Nanobody replacements against a bacterial uroporphyrinogen-III C-methyltransferase

A lysine at the end of a helix stood out at this site on bacterial uroporphyrinogen-III C-methyltransferase. The starting nanobody surrounded it with side chains from its framework, CDR1 and CDR2. All structures and binding effects described here came from computation, and none was measured.

Target sequence: MAEIRIKRVYETPTENDGFRVLVDRLWPRGISKEHAALADWWKDIAPSPELRKWFGHKAENFAEFTEKYRTELSTGSAAPAHMKTAAEHLAKGENVTLLYGAKDPKLNQAVVLRDWMNGMMDK

Starting nanobody: QVQLQESGGGLVQAGGSLRLSCAASGRTDSISRMGWYRQAPGKEREFVATISSDGDTAYADSVKGRFTISRDNAKNTVYLQMNSLKPEDTAVYYCAALAFRYSPSFIFLNARLYWGQGTQVTVSS

Predicted starting complex, target first:
Amino acid sequence: MAEIRIKRVYETPTENDGFRVLVDRLWPRGISKEHAALADWWKDIAPSPELRKWFGHKAENFAEFTEKYRTELSTGSAAPAHMKTAAEHLAKGENVTLLYGAKDPKLNQAVVLRDWMNGMMDK
Amino acid sequence: QVQLQESGGGLVQAGGSLRLSCAASGRTDSISRMGWYRQAPGKEREFVATISSDGDTAYADSVKGRFTISRDNAKNTVYLQMNSLKPEDTAVYYCAALAFRYSPSFIFLNARLYWGQGTQVTVSS
Repeated sequence: MAEIRIKRVYETPTENDGFRVLVDRLWPRGISKEHAALADWWKDIAPSPELRKWFGHKAENFAEFTEKYRTELSTGSAAPAHMKTAAEHLAKGENVTLLYGAKDPKLNQAVVLRDWMNGMMDK
Repeated sequence: QVQLQESGGGLVQAGGSLRLSCAASGRTDSISRMGWYRQAPGKEREFVATISSDGDTAYADSVKGRFTISRDNAKNTVYLQMNSLKPEDTAVYYCAALAFRYSPSFIFLNARLYWGQGTQVTVSS
């Protein structure tokens, strides 16, 4: 079954990535559009600039970051259209890969977004 | 909710054809896409074909050129025409419907995939 995946944007694209979408608000440093091979850039679904600055990628802040970011996703206007796009690709048998620039593969917004989107998919 | 009823499965010799139907009932106005998956014994359920309310189609590579999905919007029914069947196509075929539900406040969108009960297709060599 197709699934929502996360992947660092600097890793080599593969066919199994499916629909590749960047979920950073700012363009990651040191990568061209050609190498990123994006289907789309969902900058408006990324954490607010204020939340990102507050989080600062500090491990002790990640639990609170997660709660605040999930609140932004649930109360903001950006997520419904992107959620619909993701669900359509999954229903076509195509994976959806959320791309992020952060170095930490565990303490980043893409982890939170994937889990949130999965919660919106099943009853 | 959405209910799906498949029909048209059966036993057929290799090279033959079958046509599956799936009728949707209930809250069908929320359906954006319908399609077919299949599950052979001991294998994971796999994507076969899909069609949107606007007629956009997609197929698994293993069935391209042999299977055709179509729909009748007035009947909320999709069809899978399966030609040039192979023993490897033997599986339970499940109809699926992707539906979107907005929260009462319209702030929040949930996606849900509804499943039928399945219909057996057996292709003998």

Numbering is sequential along each chain and follows no antibody scheme. The lysine, target K92, formed a salt bridge with binder D56 and lay against binder R33, F47, T50 and A58. Binder S32 and R33 engaged target E88, while CDR3 covered more of that helix and reached the target's C-terminal tail. Each round was compared with the incumbent, the best design up to that point.

1. N110R in CDR3 gave a large predicted gain. The asparagine had only grazed target M120, whereas the arginine formed a salt bridge with target D122 and a hydrogen bond to the backbone of target G119. Its reach and positive charge probably suited this acidic spot. The variant became the incumbent.

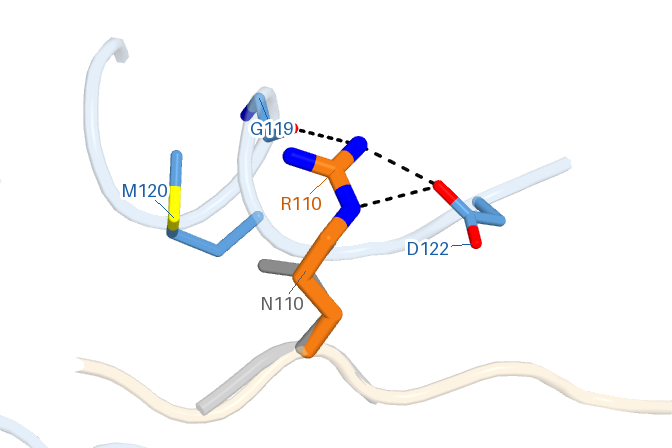
N110R with target G119, M120 and D122, showing the old side chain in gray, the new one in orange and target residues in blue. Dashes in these pictures mark polar contacts in a single prediction; the text follows the consensus of the predictions, so the two can differ.

2. F108D in CDR3 ranked far lower and was dropped. The phenylalanine had rested against target M120, and a carboxylate would be expected to make a poor partner for that nonpolar side chain. The variant could not be placed reliably on the target, so there were no new contacts to interpret.

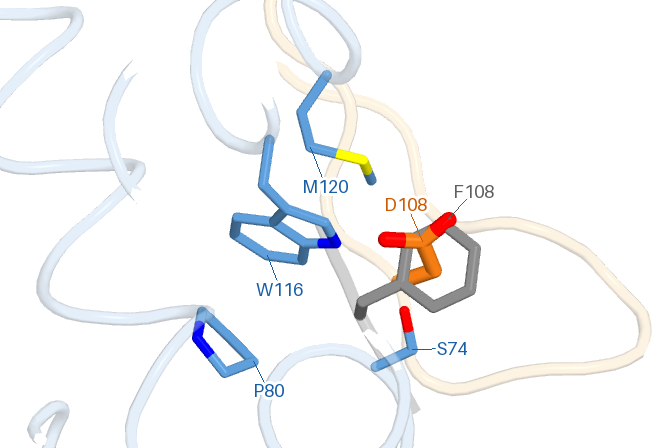
F108D with target S74, P80, W116 and M120.

3. T57I in CDR2 and L113F in CDR3 together ranked far higher, and both were carried forward. Position 57 had no stable target contact before or after. Where leucine had brushed target D122, F113 formed a backbone hydrogen bond with it and packed against target M1, A91 and K123. Better filling of this space was a plausible cause, although neither replacement was tested alone.

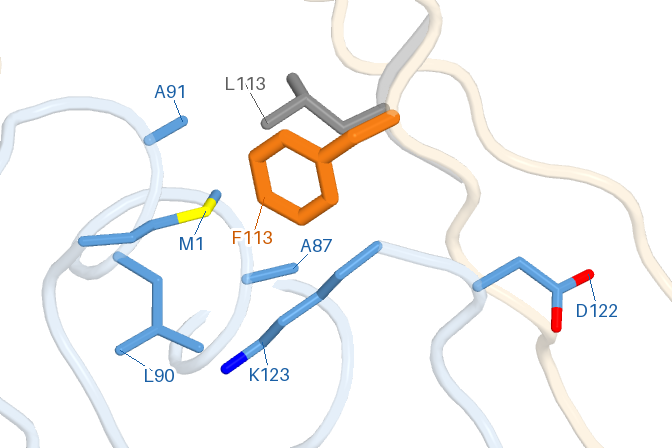
L113F with target M1, A87, L90, A91, D122 and K123.

4. F108N was predicted to be tolerated, ranking about level with the incumbent, which kept F108. Asparagine preserved the contact with target M120 and added packing against target S74 and a hydrogen bond to its backbone. Since asparagine and aspartate are similar in size, the loss in round 2 probably owed more to the charge than to the missing ring.

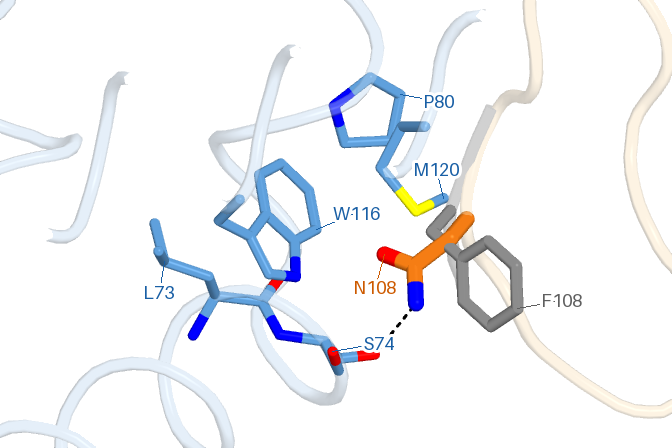
F108N with target L73, S74, P80, W116 and M120.

5. Pairing L109F with A111I, both in CDR3, brought a large predicted loss, and neither was kept. Leucine had touched target P80, M83 and K84, but F109 reached only P80. I111 retained the alanine's backbone hydrogen bonds to target M120 and D122 while pressing on M83, A87 and M121. Lost packing at 109, crowding at 111 or both could have been responsible.

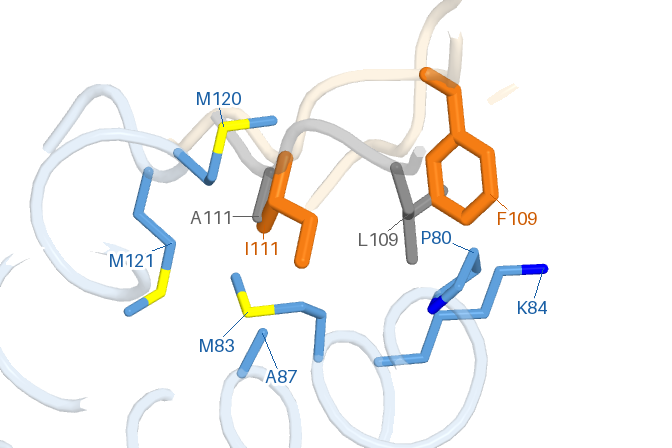
A111I and L109F with target P80, M83, K84, A87, M120 and M121.

6. F106G in CDR3 was predicted to be advantageous and joined the incumbent. Neither residue had a lasting contact with the target, but the surroundings shifted. Binder Y102 gained packing and a hydrogen bond with target K84, while binder L109 left target P80 and K84. Glycine's flexibility may have let the loop settle more favorably.

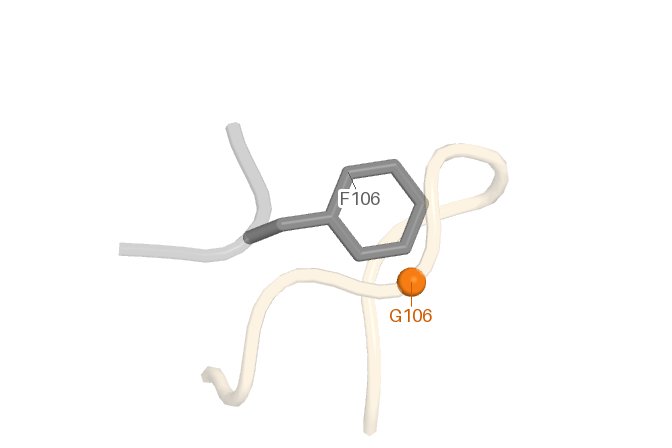
F106G, with the old binder laid onto the new pose and no target residue close enough to draw.

7. The combination of F108D and L109F ranked lower and was set aside. In the incumbent, F108 now lay across target P80, M83, K84 and M120, and aspartate held none of those contacts. F109 packed against P80 and M83, where leucine had only skimmed M120. That apparently did not compensate, though the two effects could not be separated.

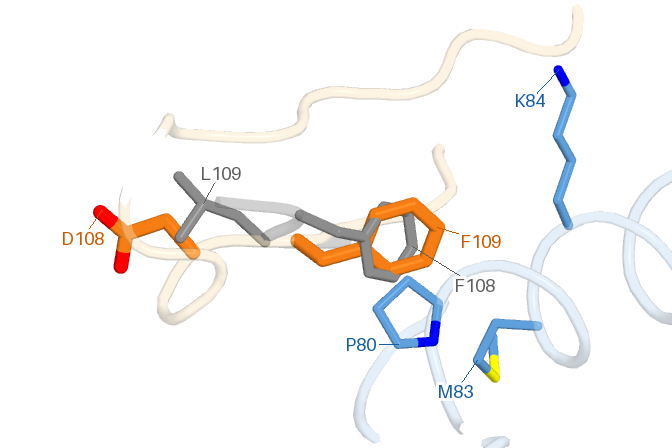
F108D and L109F with target P80, M83 and K84, the old binder laid onto the new pose.

8. R33D in CDR1 was predicted to be severely damaging, so the arginine stayed. It had formed a salt bridge with target E88 and packed against target A91 and K92, despite sharing the lysine's charge. Aspartate gave up those contacts and put a negative charge beside E88, which also lost its hydrogen bond to binder S32. Turning attraction into repulsion probably explained much of the drop.

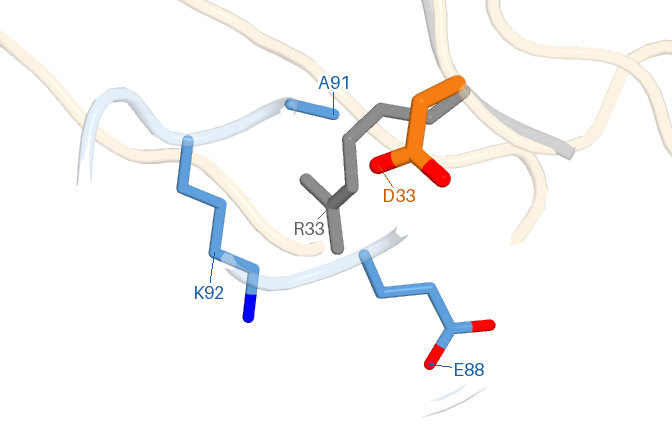
R33D with target E88, A91 and K92.

9. A predicted loss followed F100D in CDR3, leaving the incumbent in place. The ring had covered target K84 and A87. Aspartate gained a salt bridge with K84, but it lost A87 and sat near the negative charge of target E88. Binder L98 also came away from A87 and E88. The new ion pair seemingly did not make up for the repulsion and lost packing.

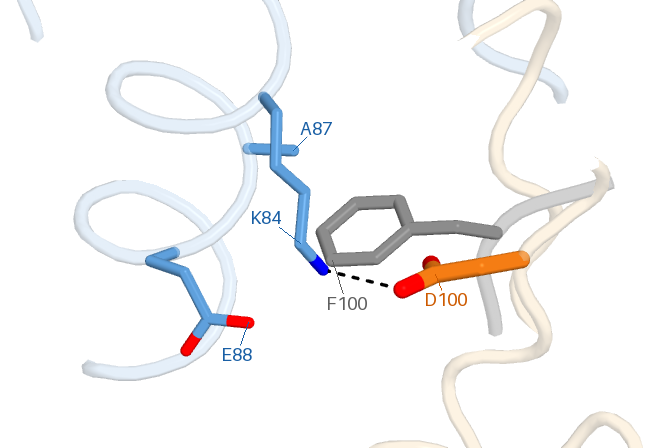
F100D with target K84, A87 and E88.

10. R33W with F113Q ranked far lower, and both were discarded. Tryptophan still lay against target A91 and K92 but could not replace the salt bridge to E88. Glutamine lost the phenylalanine's packing on target A91 and K123 and its backbone bond to D122, making only glancing contact with M1 and D122. Either replacement could have contributed.

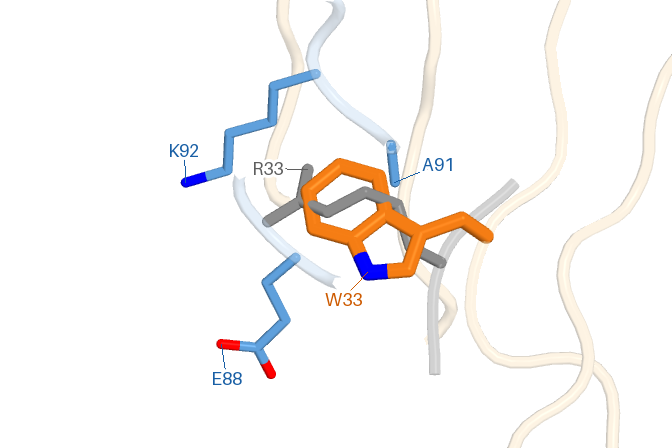
R33W with target E88, A91 and K92.

11. F108D together with A111V was predicted to be damaging and went no further. D108 touched only target M120, giving up P80, M83 and K84. V111 kept the backbone bonds and added contacts with target A87 and M121. The result fitted the earlier losses with D108, but left the valine's own effect unresolved.

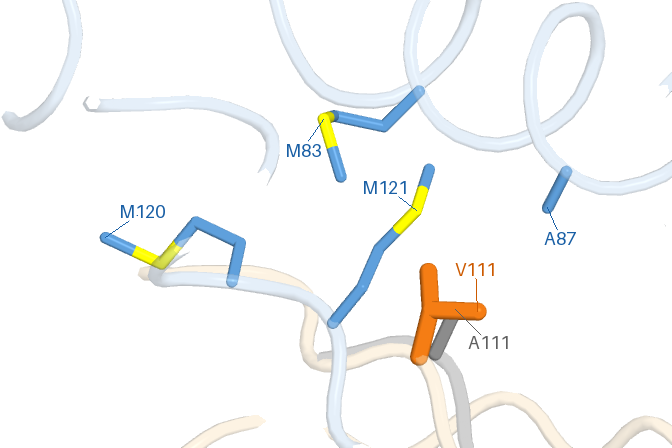
A111V with target M83, A87, M120 and M121.

12. A111H alone produced a large predicted loss and was not retained. The backbone bonds to target M120 and D122 survived, and histidine added contacts with target M83, K84 and A87. However, binder F100 lost A87, and binder Y102 lost its hydrogen bond to K84. The larger side chain seemed to intrude on space its neighbors had been using.

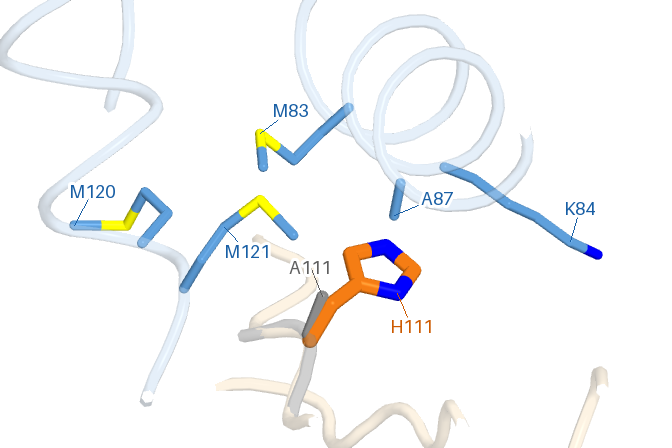
A111H with target M83, K84, A87, M120 and M121.

13. With F100H and R112K, both in CDR3, the design ranked lower and the incumbent stood. Histidine stayed against target K84 and hydrogen bonded to E88, but lacked the phenylalanine's contact with A87. Lysine touched target D122, as arginine had. Reduced nonpolar packing at 100 was a reasonable explanation, although a cost from K112 could not be excluded.

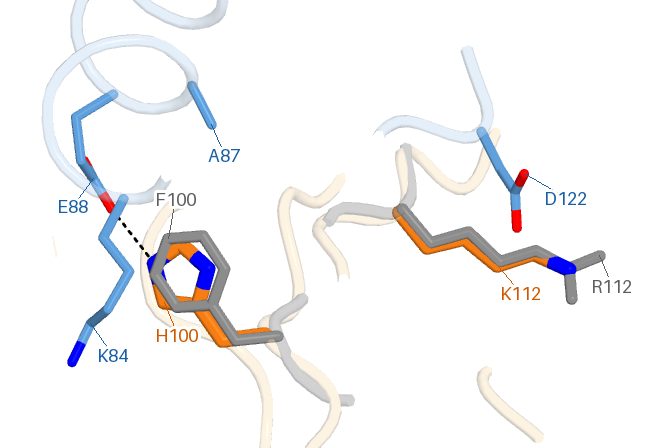
F100H and R112K with target K84, A87, E88 and D122.

14. A111L ranked far lower, so alanine remained. Leucine preserved the backbone bonds and reached target M83, A87 and M121, while binder F100 lost A87 and binder F108 lost target K84. Because nonpolar leucine and polar histidine both fared badly, bulk was the likelier problem.

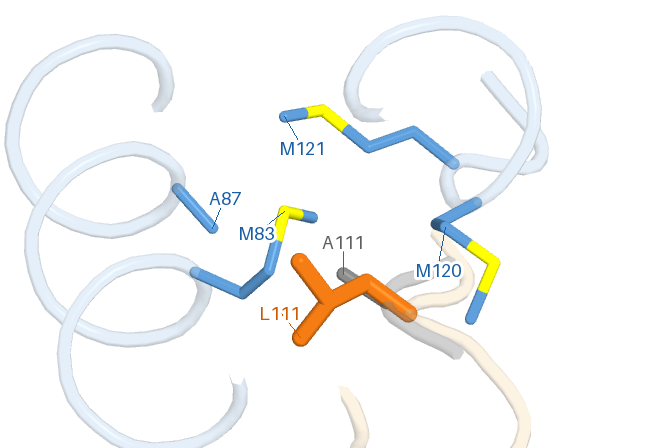
A111L with target M83, A87, M120 and M121.

15. F100Y and F113L together left the ranking essentially unchanged, and the incumbent was retained. Tyrosine kept the packing on target K84 and A87 and added hydrogen bonds to E88 and the K84 backbone. Leucine held the backbone bond to target D122 and the contact with K123, but lost A91. Both replacements may have been neutral, or a gain at one position may have offset a loss at the other.

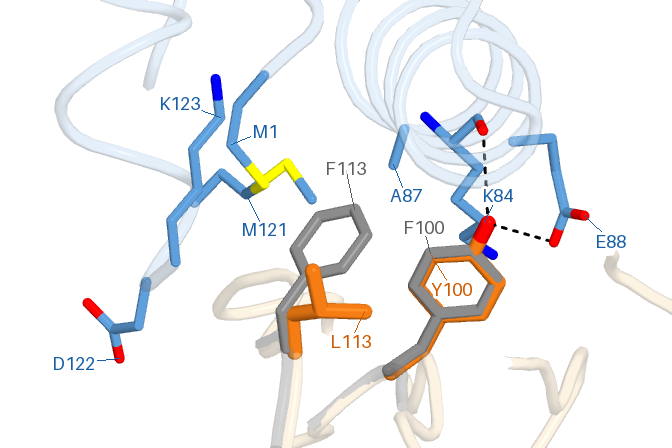
F113L and F100Y with target M1, K84, A87, E88, D122 and K123.

The best design overall was the incumbent from round 6, carrying T57I, F106G, N110R and L113F. It ranked far higher than the start, and its interface was predicted with confidence.

Final nanobody: QVQLQESGGGLVQAGGSLRLSCAASGRTDSISRMGWYRQAPGKEREFVATISSDGDIAYADSVKGRFTISRDNAKNTVYLQMNSLKPEDTAVYYCAALAFRYSPSGIFLRARFYWGQGTQVTVSS

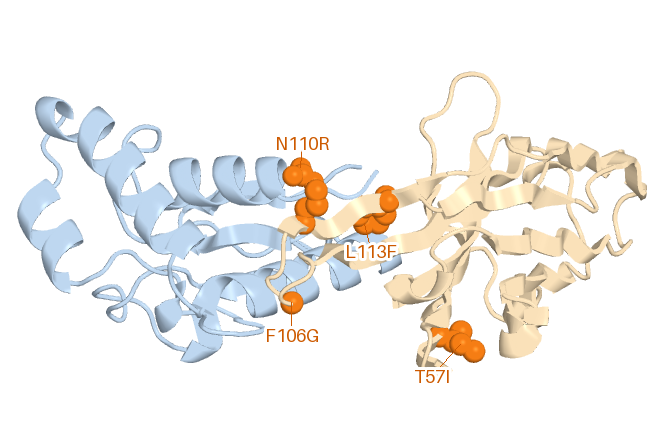
The final complex, with the target in pale blue, the binder in pale orange and side chains that differ from the start as orange spheres.

Along the target helix, the predictions favored a positive arginine at binder position 33 facing target E88, and an aromatic ring at 100 over target K84 and A87. Phenylalanine served there, and tyrosine was tolerated in a paired replacement. Position 108 suited an uncharged side chain beside target M120, and glycine was preferred to phenylalanine at 106. Binder F47, T50, D56 and A58 surrounded target K92 but were never varied.

At the target's tail, the predictions favored arginine at binder position 110 for target D122, a small alanine at 111, and backbone pairing through 111 and 113. The highest-ranked designs had a hydrophobic residue at 113, alongside I57, whose own contribution remained unknown. The predictions argued against aspartate at 33, 100 or 108, and against bulky side chains at 111, even when they added contacts.